# Computed substitutions in a three-helix minibinder against the Cyn operon transcriptional activator

The target is the Cyn operon transcriptional activator from *Pannonibacter phragmitetus*.

Target sequence: MLRDMSDTLAFIEVAERGCFTAAAESLRTSKARISKKVQDLEQRLGVQLFHRTTRTIRLTEAGTIYFERCRGLVRLISDAESAVGSARVPVRKCALNSSRGLGVSSL

Starting binder sequence: PDWERMFLELVRETDGDPDKLEALHKREIRRALENAPLEETAAMVSVFAQNFAAFSIRKALEANQ

Predicted starting complex, target first:
């Protein structure tokens, strides 16, 4: 069953970076491992997500759809698990507002 | 919890409409964050996200036929 997001995370990173090596570095894993995760995902879906060229990483139509539908949800989980900042922005960035935002401090 | 079975029920409830399924999926995630342990919610989200993406692929391929 797909209880582990690691295959989908691997796919998303390869699609964003445009190359398996850069994606492997970003996820702190090996190129071989990330390539296997993507292959396993494609086997489970029954479709190719990347065109099978030896030089260029390109999304298929299915790959584009999978990327768009999964990216937002996977990143939400990643951001919640790790506060290592990039595009994640808390709605309330103001610590002072949060203190006063409890309103009348119904203590 | 059989998250794949739950996903199939959501597909049936939405009559396979991808936009409605996405909205319902987000609502179920929000509810689980309030009512279930975090590790169970993460498992549910993983199953929902990947099955929703697979479903969307099949719908798009059908439209191209």
């Amino acid at each position: 069953m797909l209880r582990d997001m690691s295959d989908t995370l691997a796919f998303i990173e390869v699609a964003e970076r445009g190359c398996f090596t850069a994606a492997a570095e970003s996820l702190r894993t090996s190129k071989a491992r990330i390539s296997k995760k993507v292959q396993d995902l494609e086997q489970r879906l029954g479709v190719q997500l990347f065109h099978r060229t030896t030089r260029t990483i390109r999304l298929t139509e299915a790959g584009t759809i999978y990327f768009e539908r999964c990216r937002g949800l996977v990143r939400l989980i990643s951001d919640a698990e790790s506060a290592v900042g990039s595009a994640r922005v808390p709605v309330r960035k103001c610590a002072l507002n949060s203190s006063r935002g409890l309103g009348v401090s119904s203590l | 919890p059989d998250w794949e079975r739950m996903f199939l029920e959501l597909v049936r409830e939405t009559d396979g409409d991808p936009d409605k399924l996405e909205a319902l999926h987000k609502r179920e995630i929000r509810r689980a964050l309030e009512n279930a342990p975090l590790e169970e919610t993460a498992a549910m989200v993983s199953v929902f996200a990947q099955n929703f993406a697979a479903f969307s692929i099949r719908k798009a391929l059908e439209a191209n036929q």

Every structure described here, and every gain, loss or neutral effect, is a computational estimate and not a measurement.

## The middle of helix 3

The first candidate carries p.Ala49Val, p.Gln50Ile and p.Ala53Tyr, all in helix 3 of the binder, and is compared with the starting design as the reference. It shows a predicted loss, so the reference stays. Neither design has a modelled pose firm enough to assign contacts, and the contacts therefore cannot explain the result. All three side chains become bulkier or more hydrophobic, and Gln50 also loses its polar amide, which may be part of the cost.

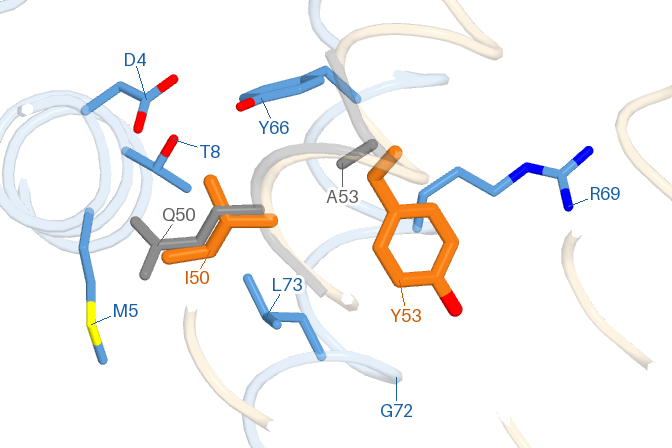
Close-up of p.Gln50Ile and p.Ala53Tyr, with the old side chains in gray, the new ones in orange and the target's Asp4, Met5, Thr8, Tyr66, Arg69, Gly72 and Leu73 in blue; the old binder is laid onto the new pose. Each close-up shows one of several predicted models, with close polar atoms joined by dashes; some don't hold up in repeat predictions, and the text doesn't count them.

The next candidate combines p.Gln50Asn, p.Phe52Gln and p.Arg58Glu, again along helix 3. Together they are predicted to weaken binding, and the starting design remains the reference. The placement against the target is still too uncertain to read contacts from. Asn50 keeps the amide of Gln50 on a shorter side chain, Gln52 replaces an aromatic ring with a polar group, and Glu58 reverses a charge. Any of these could contribute, and the trial does not separate them.

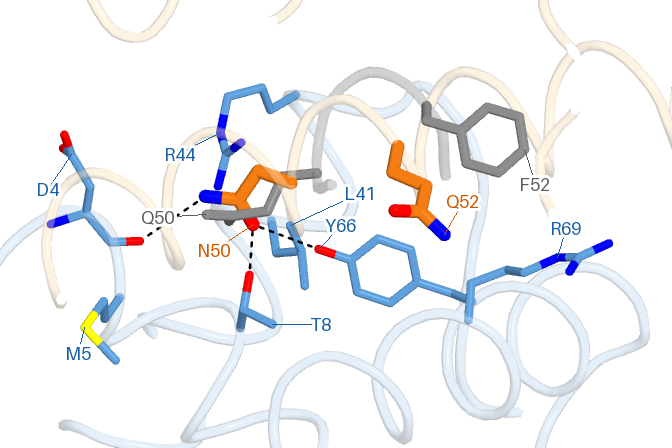
Close-up of p.Gln50Asn and p.Phe52Gln, with the target's Asp4, Met5, Thr8, Leu41, Arg44, Tyr66 and Arg69.

In the third candidate, p.Val47Ile adds a little bulk and p.Ile57Ala removes much of a hydrophobic side chain. The pair gives a predicted loss against the unchanged reference. No dependable contacts exist for either residue, before or after. A plausible reason is that Ala57 offers far less hydrophobic surface than Ile57, though Ile47 may matter too.

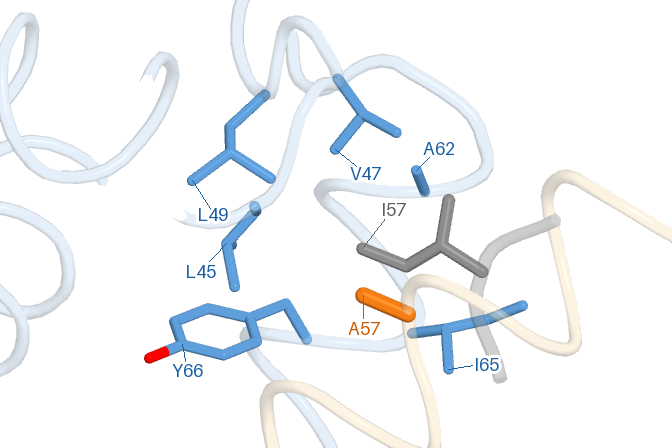
Close-up of p.Ile57Ala, with the target's Leu45, Val47, Leu49, Ala62, Ile65 and Tyr66.

## Helix 2 and the far end of helix 3

The substitutions p.Ile29Val in helix 2, and p.Ser56Asn and p.Leu61Ala in helix 3, are tried together. Binding is predicted to weaken, and the starting design is kept. Without a trustworthy pose, the contacts are silent on the cause. Two of the three changes trim hydrophobic side chains, which may cost the binder either its own packing or its grip on the target.

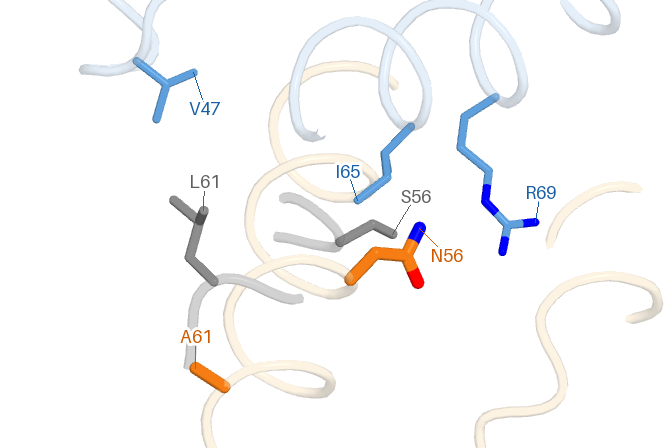
Close-up of p.Ser56Asn and p.Leu61Ala, with the target's Val47, Ile65 and Arg69.

Another candidate brings p.Ser46Val, p.Ala53Met and p.Ala54Asn into helix 3. A predicted loss follows, and the reference does not change. The interface cannot be resolved with confidence in either design. All three new side chains are larger than the ones they replace, so crowding is a reasonable suspicion, but no single position can be blamed.

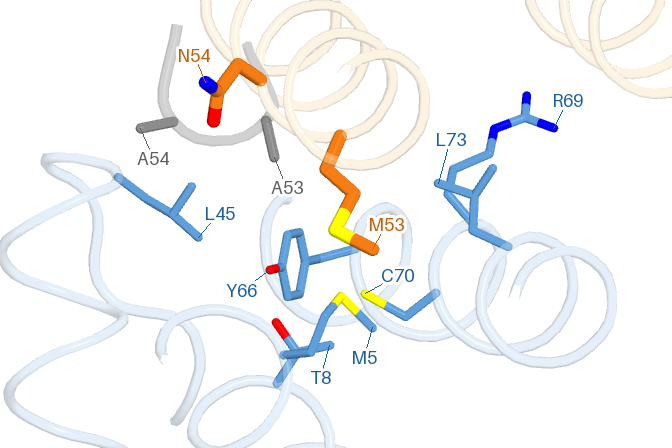
Close-up of p.Ala53Met and p.Ala54Asn, with the target's Met5, Thr8, Leu45, Tyr66, Arg69, Cys70 and Leu73.

With p.Pro1Gln in the loop at the start of the chain, and p.Ile57Trp and p.Asn64Arg in helix 3, the binder is again predicted to bind less well than the starting design, which remains the reference. The contacts are undetermined on both sides of the comparison. Trp57 is much larger than Ile57, while the earlier Ala57 is much smaller. Both candidates lose, which would fit a site that prefers a medium-sized hydrophobic residue, although each change had companions.

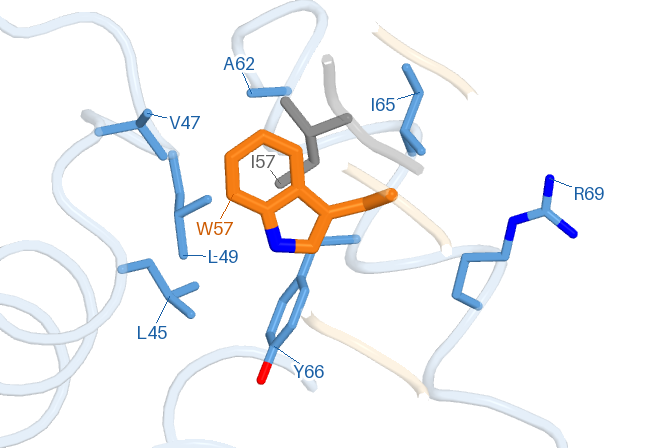
Close-up of p.Ile57Trp, with the target's Leu45, Val47, Leu49, Ala62, Ile65, Tyr66 and Arg69.

The following candidate holds p.Val47Glu and p.Ala60Lys, which place a negative and a positive charge on helix 3. The result is a predicted loss, and the starting design is retained. No reliable contact is available to explain it. Replacing hydrophobic Val47 with a charged residue may be unfavorable, whether it faces the target or the binder's own core.

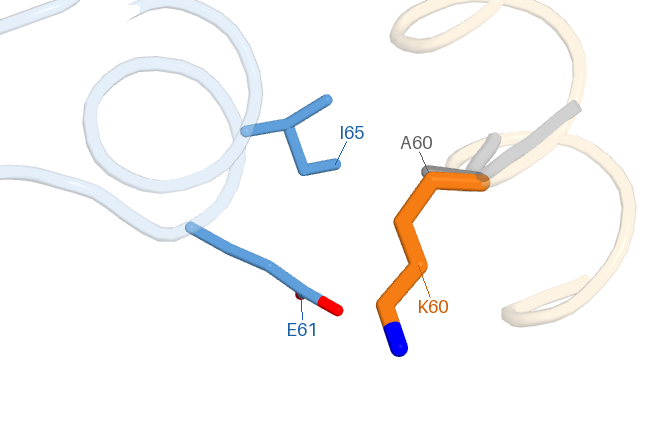
Close-up of p.Ala60Lys, with the target's Glu61 and Ile65; the old binder is laid onto the new pose.

## Helix 3 from position 47 to position 56

Here p.Ile29Leu in helix 2 joins p.Val47Leu and p.Ser56Asp in helix 3. The combination is predicted to weaken binding relative to the starting design, which stays in place. The pose remains unsettled, so the contacts give no account of the loss. Leu29 and Leu47 keep the hydrophobic character of the originals but change their shape, whereas Asp56 adds a negative charge. The last is the sharpest chemical change, though its effect is not isolated.

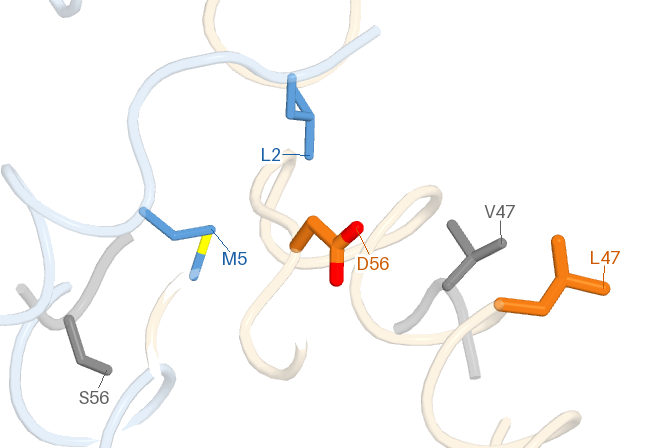
Close-up of p.Ser56Asp and p.Val47Leu, with the target's Leu2 and Met5; the old binder is laid onto the new pose.

A single substitution, p.Ser56Leu, comes next. It gives a predicted loss, and the reference is unchanged. Because nothing else differs, the loss belongs to this position, even though no contact can be assigned with confidence. Leu is larger than Ser and lacks its hydroxyl, so the site may favor a small polar side chain.

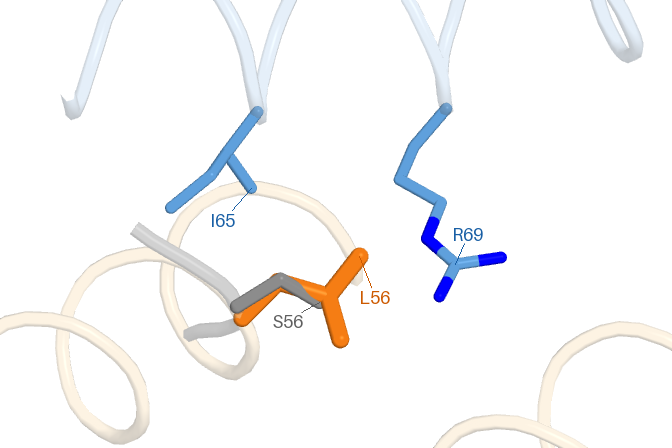
Close-up of p.Ser56Leu, with the target's Ile65 and Arg69.

The neighboring pair p.Ala53Asp and p.Ala54Arg puts opposite charges side by side on helix 3. Binding is predicted to be weaker than in the starting design, which is kept once more. The contacts are too uncertain to say why. Two small, uncharged side chains become larger and charged, and either the bulk or the charge may be unwelcome.

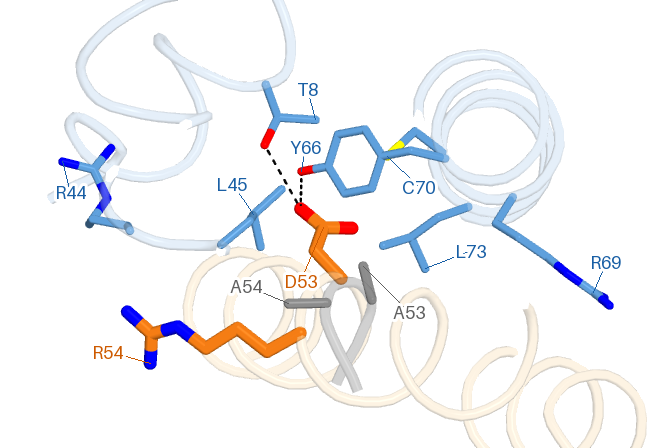
Close-up of p.Ala53Asp and p.Ala54Arg, with the target's Thr8, Arg44, Leu45, Tyr66, Arg69, Cys70 and Leu73.

Next, p.Phe52Leu is made alone in the middle of helix 3. It brings a large predicted gain and becomes the new reference. The modelled pose is now firm enough to read, and in it Leu52 lies against Arg69 and Leu73 of the target. What Phe52 did beforehand is unknown. Leu is hydrophobic but less bulky than Phe, which may let it fit against these two residues.

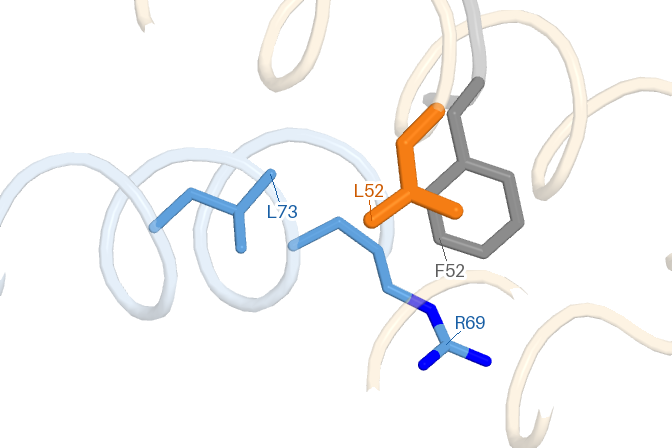
Close-up of p.Phe52Leu, with the target's Arg69 and Leu73.

## The first half of helix 3

On this new reference, p.Val45Thr is tested by itself. It is predicted to weaken binding, so the Leu52 design stays. Val45 rests against the target's Val74 and Ile77; Thr45 keeps Ile77, loses Val74 and meets Leu73 instead. Contacts from Ala42 to Ile77 and from Gln50 to Thr8 also disappear. Thr is close to Val in size but more polar, a likely disadvantage among hydrophobic target residues.

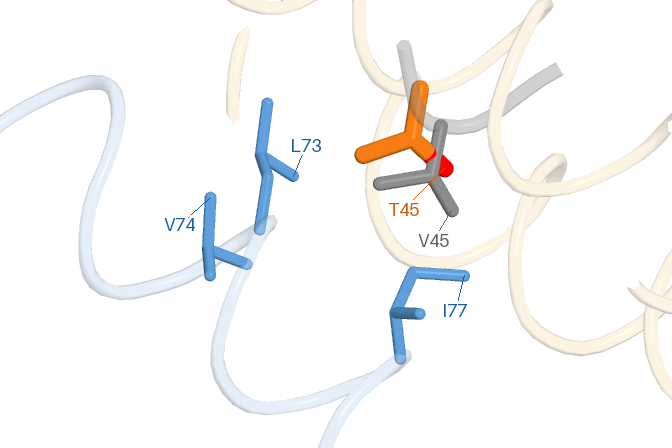
Close-up of p.Val45Thr, with the target's Leu73, Val74 and Ile77.

A triple candidate changes helix 1 with p.Glu4Thr and helix 3 with p.Ala49Tyr and p.Ala54Ile. The predicted loss is large, and the reference is not replaced. In the reference, Glu4 forms a salt bridge with the target's Arg3, Ala49 sits against Cys70 and Leu73, and Ala54 makes slight contact with Leu45 and Tyr66. In the candidate, the pose itself is no longer dependable, so the new contacts are unknown. Much larger side chains at 49 and 54 may not fit where Ala does, but the lost charge at position 4 could also contribute.

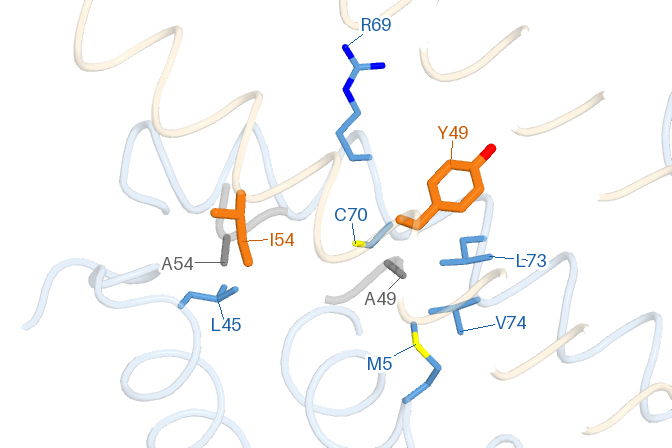
Close-up of p.Ala49Tyr and p.Ala54Ile, with the target's Met5, Leu45, Arg69, Cys70, Leu73 and Val74.

Three helix 3 substitutions, p.Leu38Met, p.Ala42Lys and p.Ala53Gly, make up the next candidate. They are predicted to strengthen binding together, and all three are carried forward in a new reference. Lys42 keeps Ala42's contact with the target's Ile77 and adds a salt bridge to Glu81, a natural pairing of opposite charges. Elsewhere contact thins: Met38 only grazes Ile77, Ala80 and Glu81, where Leu38 sat firmly against Ile77 and Glu81, and Gly53 has slight contact with Ile65, Tyr66, Arg69 and Cys70 in place of Ala53's closer contact with Tyr66. Ile57 also gains contact with Val47. The salt bridge is an attractive explanation, but the three effects are not separated.

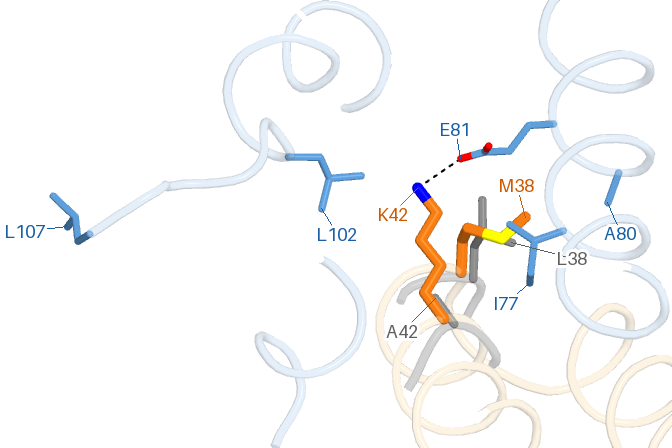
Close-up of p.Leu38Met and p.Ala42Lys, with the target's Ile77, Ala80, Glu81, Leu102 and Leu107.

## The helix 3 face, helix 2 and the loop before it

Against that reference, p.Ala49Val and p.Ser56Ala are introduced together in helix 3. The outcome is a predicted loss, and neither is kept. Val49 retains contact with the target's Cys70 and Leu73 and adds Thr8. Ala56 still touches Arg69 but no longer has the hydrogen bond that Ser56 makes to it. Val45 also loses Val74, and Gln50 loses Met5 and its hydrogen bond to Thr8. The missing polar contacts may outweigh the extra contact at 49, although the pair cannot be untangled.

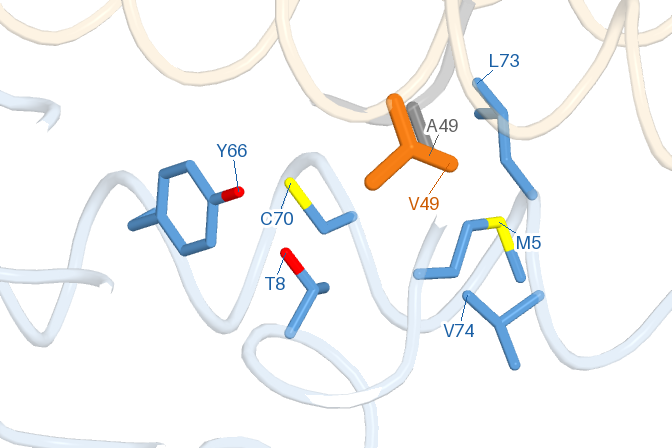
Close-up of p.Ala49Val, with the target's Met5, Thr8, Tyr66, Cys70, Leu73 and Val74.

In helix 2, p.Lys26Glu stands alone. Binding is predicted to weaken, and Lys26 remains in the reference. Lys26 lies along Gly72, Leu73 and Leu76 of the target, while Glu26 reaches only Leu76. Gln50 also loses Met5 and its hydrogen bond to Thr8, and Ser56 loses its packing against Arg69. The shorter Glu side chain probably covers less of this surface.

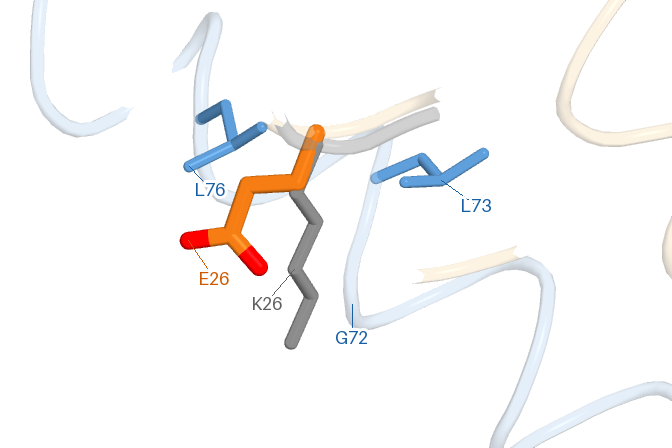
Close-up of p.Lys26Glu, with the target's Gly72, Leu73 and Leu76.

The loop between helices 1 and 2 is the site of p.Asp15Gly, also made alone. It too shows a predicted loss, leaving the reference as it was. Neither Asp15 nor Gly15 has a lasting contact with the target, so the effect is not a direct one. Gln50, far along the chain, loses its contacts with Met5 and Thr8, including the hydrogen bond. Gly is more flexible than Asp and may loosen the loop, but the contacts do not establish this.

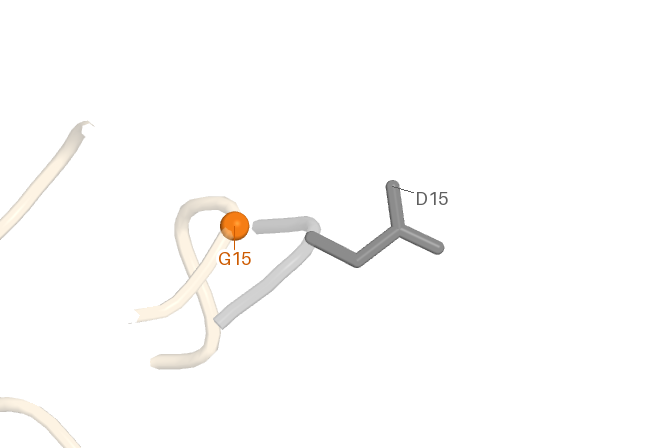
Close-up of p.Asp15Gly, where no target residue is close enough to be drawn.

## Helices 1 and 2, and the start of helix 3

The next candidate pairs p.Trp3Phe in helix 1 with p.His25Ala in helix 2. A predicted gain results, and both substitutions enter the reference. The contacts do not explain it: residue 3 has no stable contact with the target as Trp or as Phe, and the contact of His25 with the target's Leu73 shrinks to a slight touch from Ala25. Both side chains become smaller, which may relieve strain within the binder, but which of them matters is unresolved.

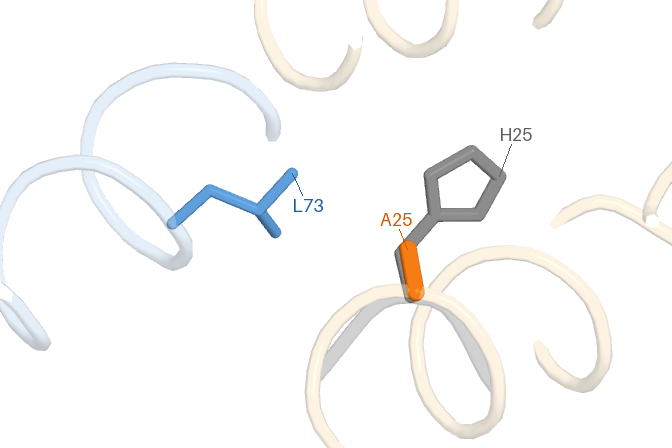
Close-up of p.His25Ala, with the target's Leu73.

Position 38 is revisited with p.Met38Ile, a lone change at the start of helix 3. Its predicted effect is neutral, and the reference keeps Met38. Met38 grazes the target's Ile77, Ala80 and Glu81; Ile38 grazes only Ile77. Contacts this slight may contribute little, which would fit the unchanged estimate.

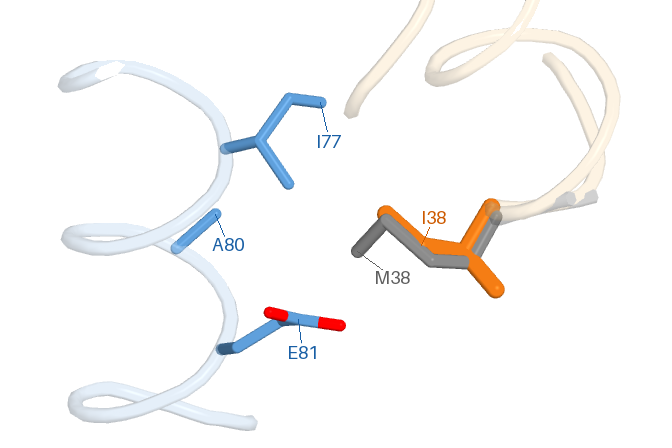
Close-up of p.Met38Ile, with the target's Ile77, Ala80 and Glu81.

## The assembled interface

The best design overall is the one that adds p.Trp3Phe and p.His25Ala to p.Phe52Leu, p.Leu38Met, p.Ala42Lys and p.Ala53Gly. It is a large predicted improvement on the starting design, with a confidently modelled interface.

Final binder sequence: PDFERMFLELVRETDGDPDKLEALAKREIRRALENAPMEETKAMVSVFAQNLGAFSIRKALEANQ

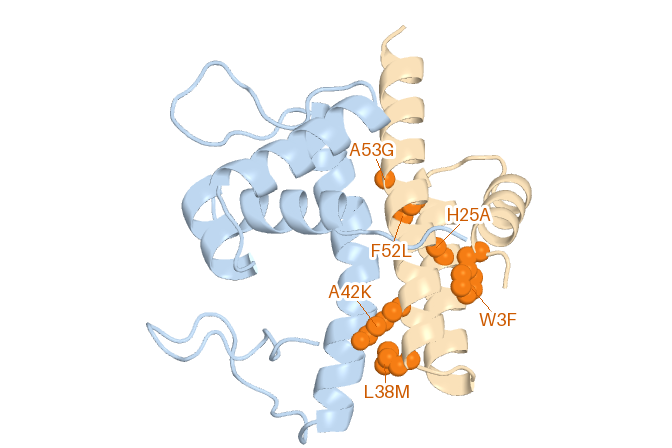
The whole final complex, with the target in pale blue, the binder in pale orange and the side chains that differ from the start as orange spheres.

## What this target wants from a binder

The predictions favor a mostly hydrophobic helix 3 laid against the target's Leu73, Val74 and Ile77, with polar contacts around it. Position 52 gives the clearest lesson: Leu is strongly preferred to Phe there, and the candidate containing Gln52 also loses. Val suits position 45 better than the more polar Thr. Position 49 seems to need a small residue beside Cys70 and Leu73, since candidates with Val or Tyr all lose, though always with other changes present. Ile57 meets Val47, Ala62, Ile65 and Tyr66; Ala and Trp both appear in losing combinations, so a medium-sized hydrophobic residue looks safest.

The polar positions deserve equal care. Gln50 contacts Met5 and hydrogen-bonds to Thr8 and Arg44, and candidates with Ile or Asn there lose. Ser56 hydrogen-bonds to Arg69. Leu56 loses on its own, and Asn, Asp and Ala lose in company, which favors keeping Ser. Charge should complement the target: Lys42 pairs with Glu81, while Asp19 and Glu22 pair with Arg69, although neither acid has been varied and the benefit of Lys42 is not isolated. Lys26 is preferred to Glu along Gly72, Leu73 and Leu76.

The predictions advise against bulk or charge at positions 53 and 54, where every larger replacement sits in a losing candidate; Gly53 belongs to a winning one, but with companions. Position 38 tolerates either Met or Ile. Finally, residues away from the target still count: Asp15 is best left alone, and the gain seen with Phe3 and Ala25 is a reminder that direct contacts do not account for everything.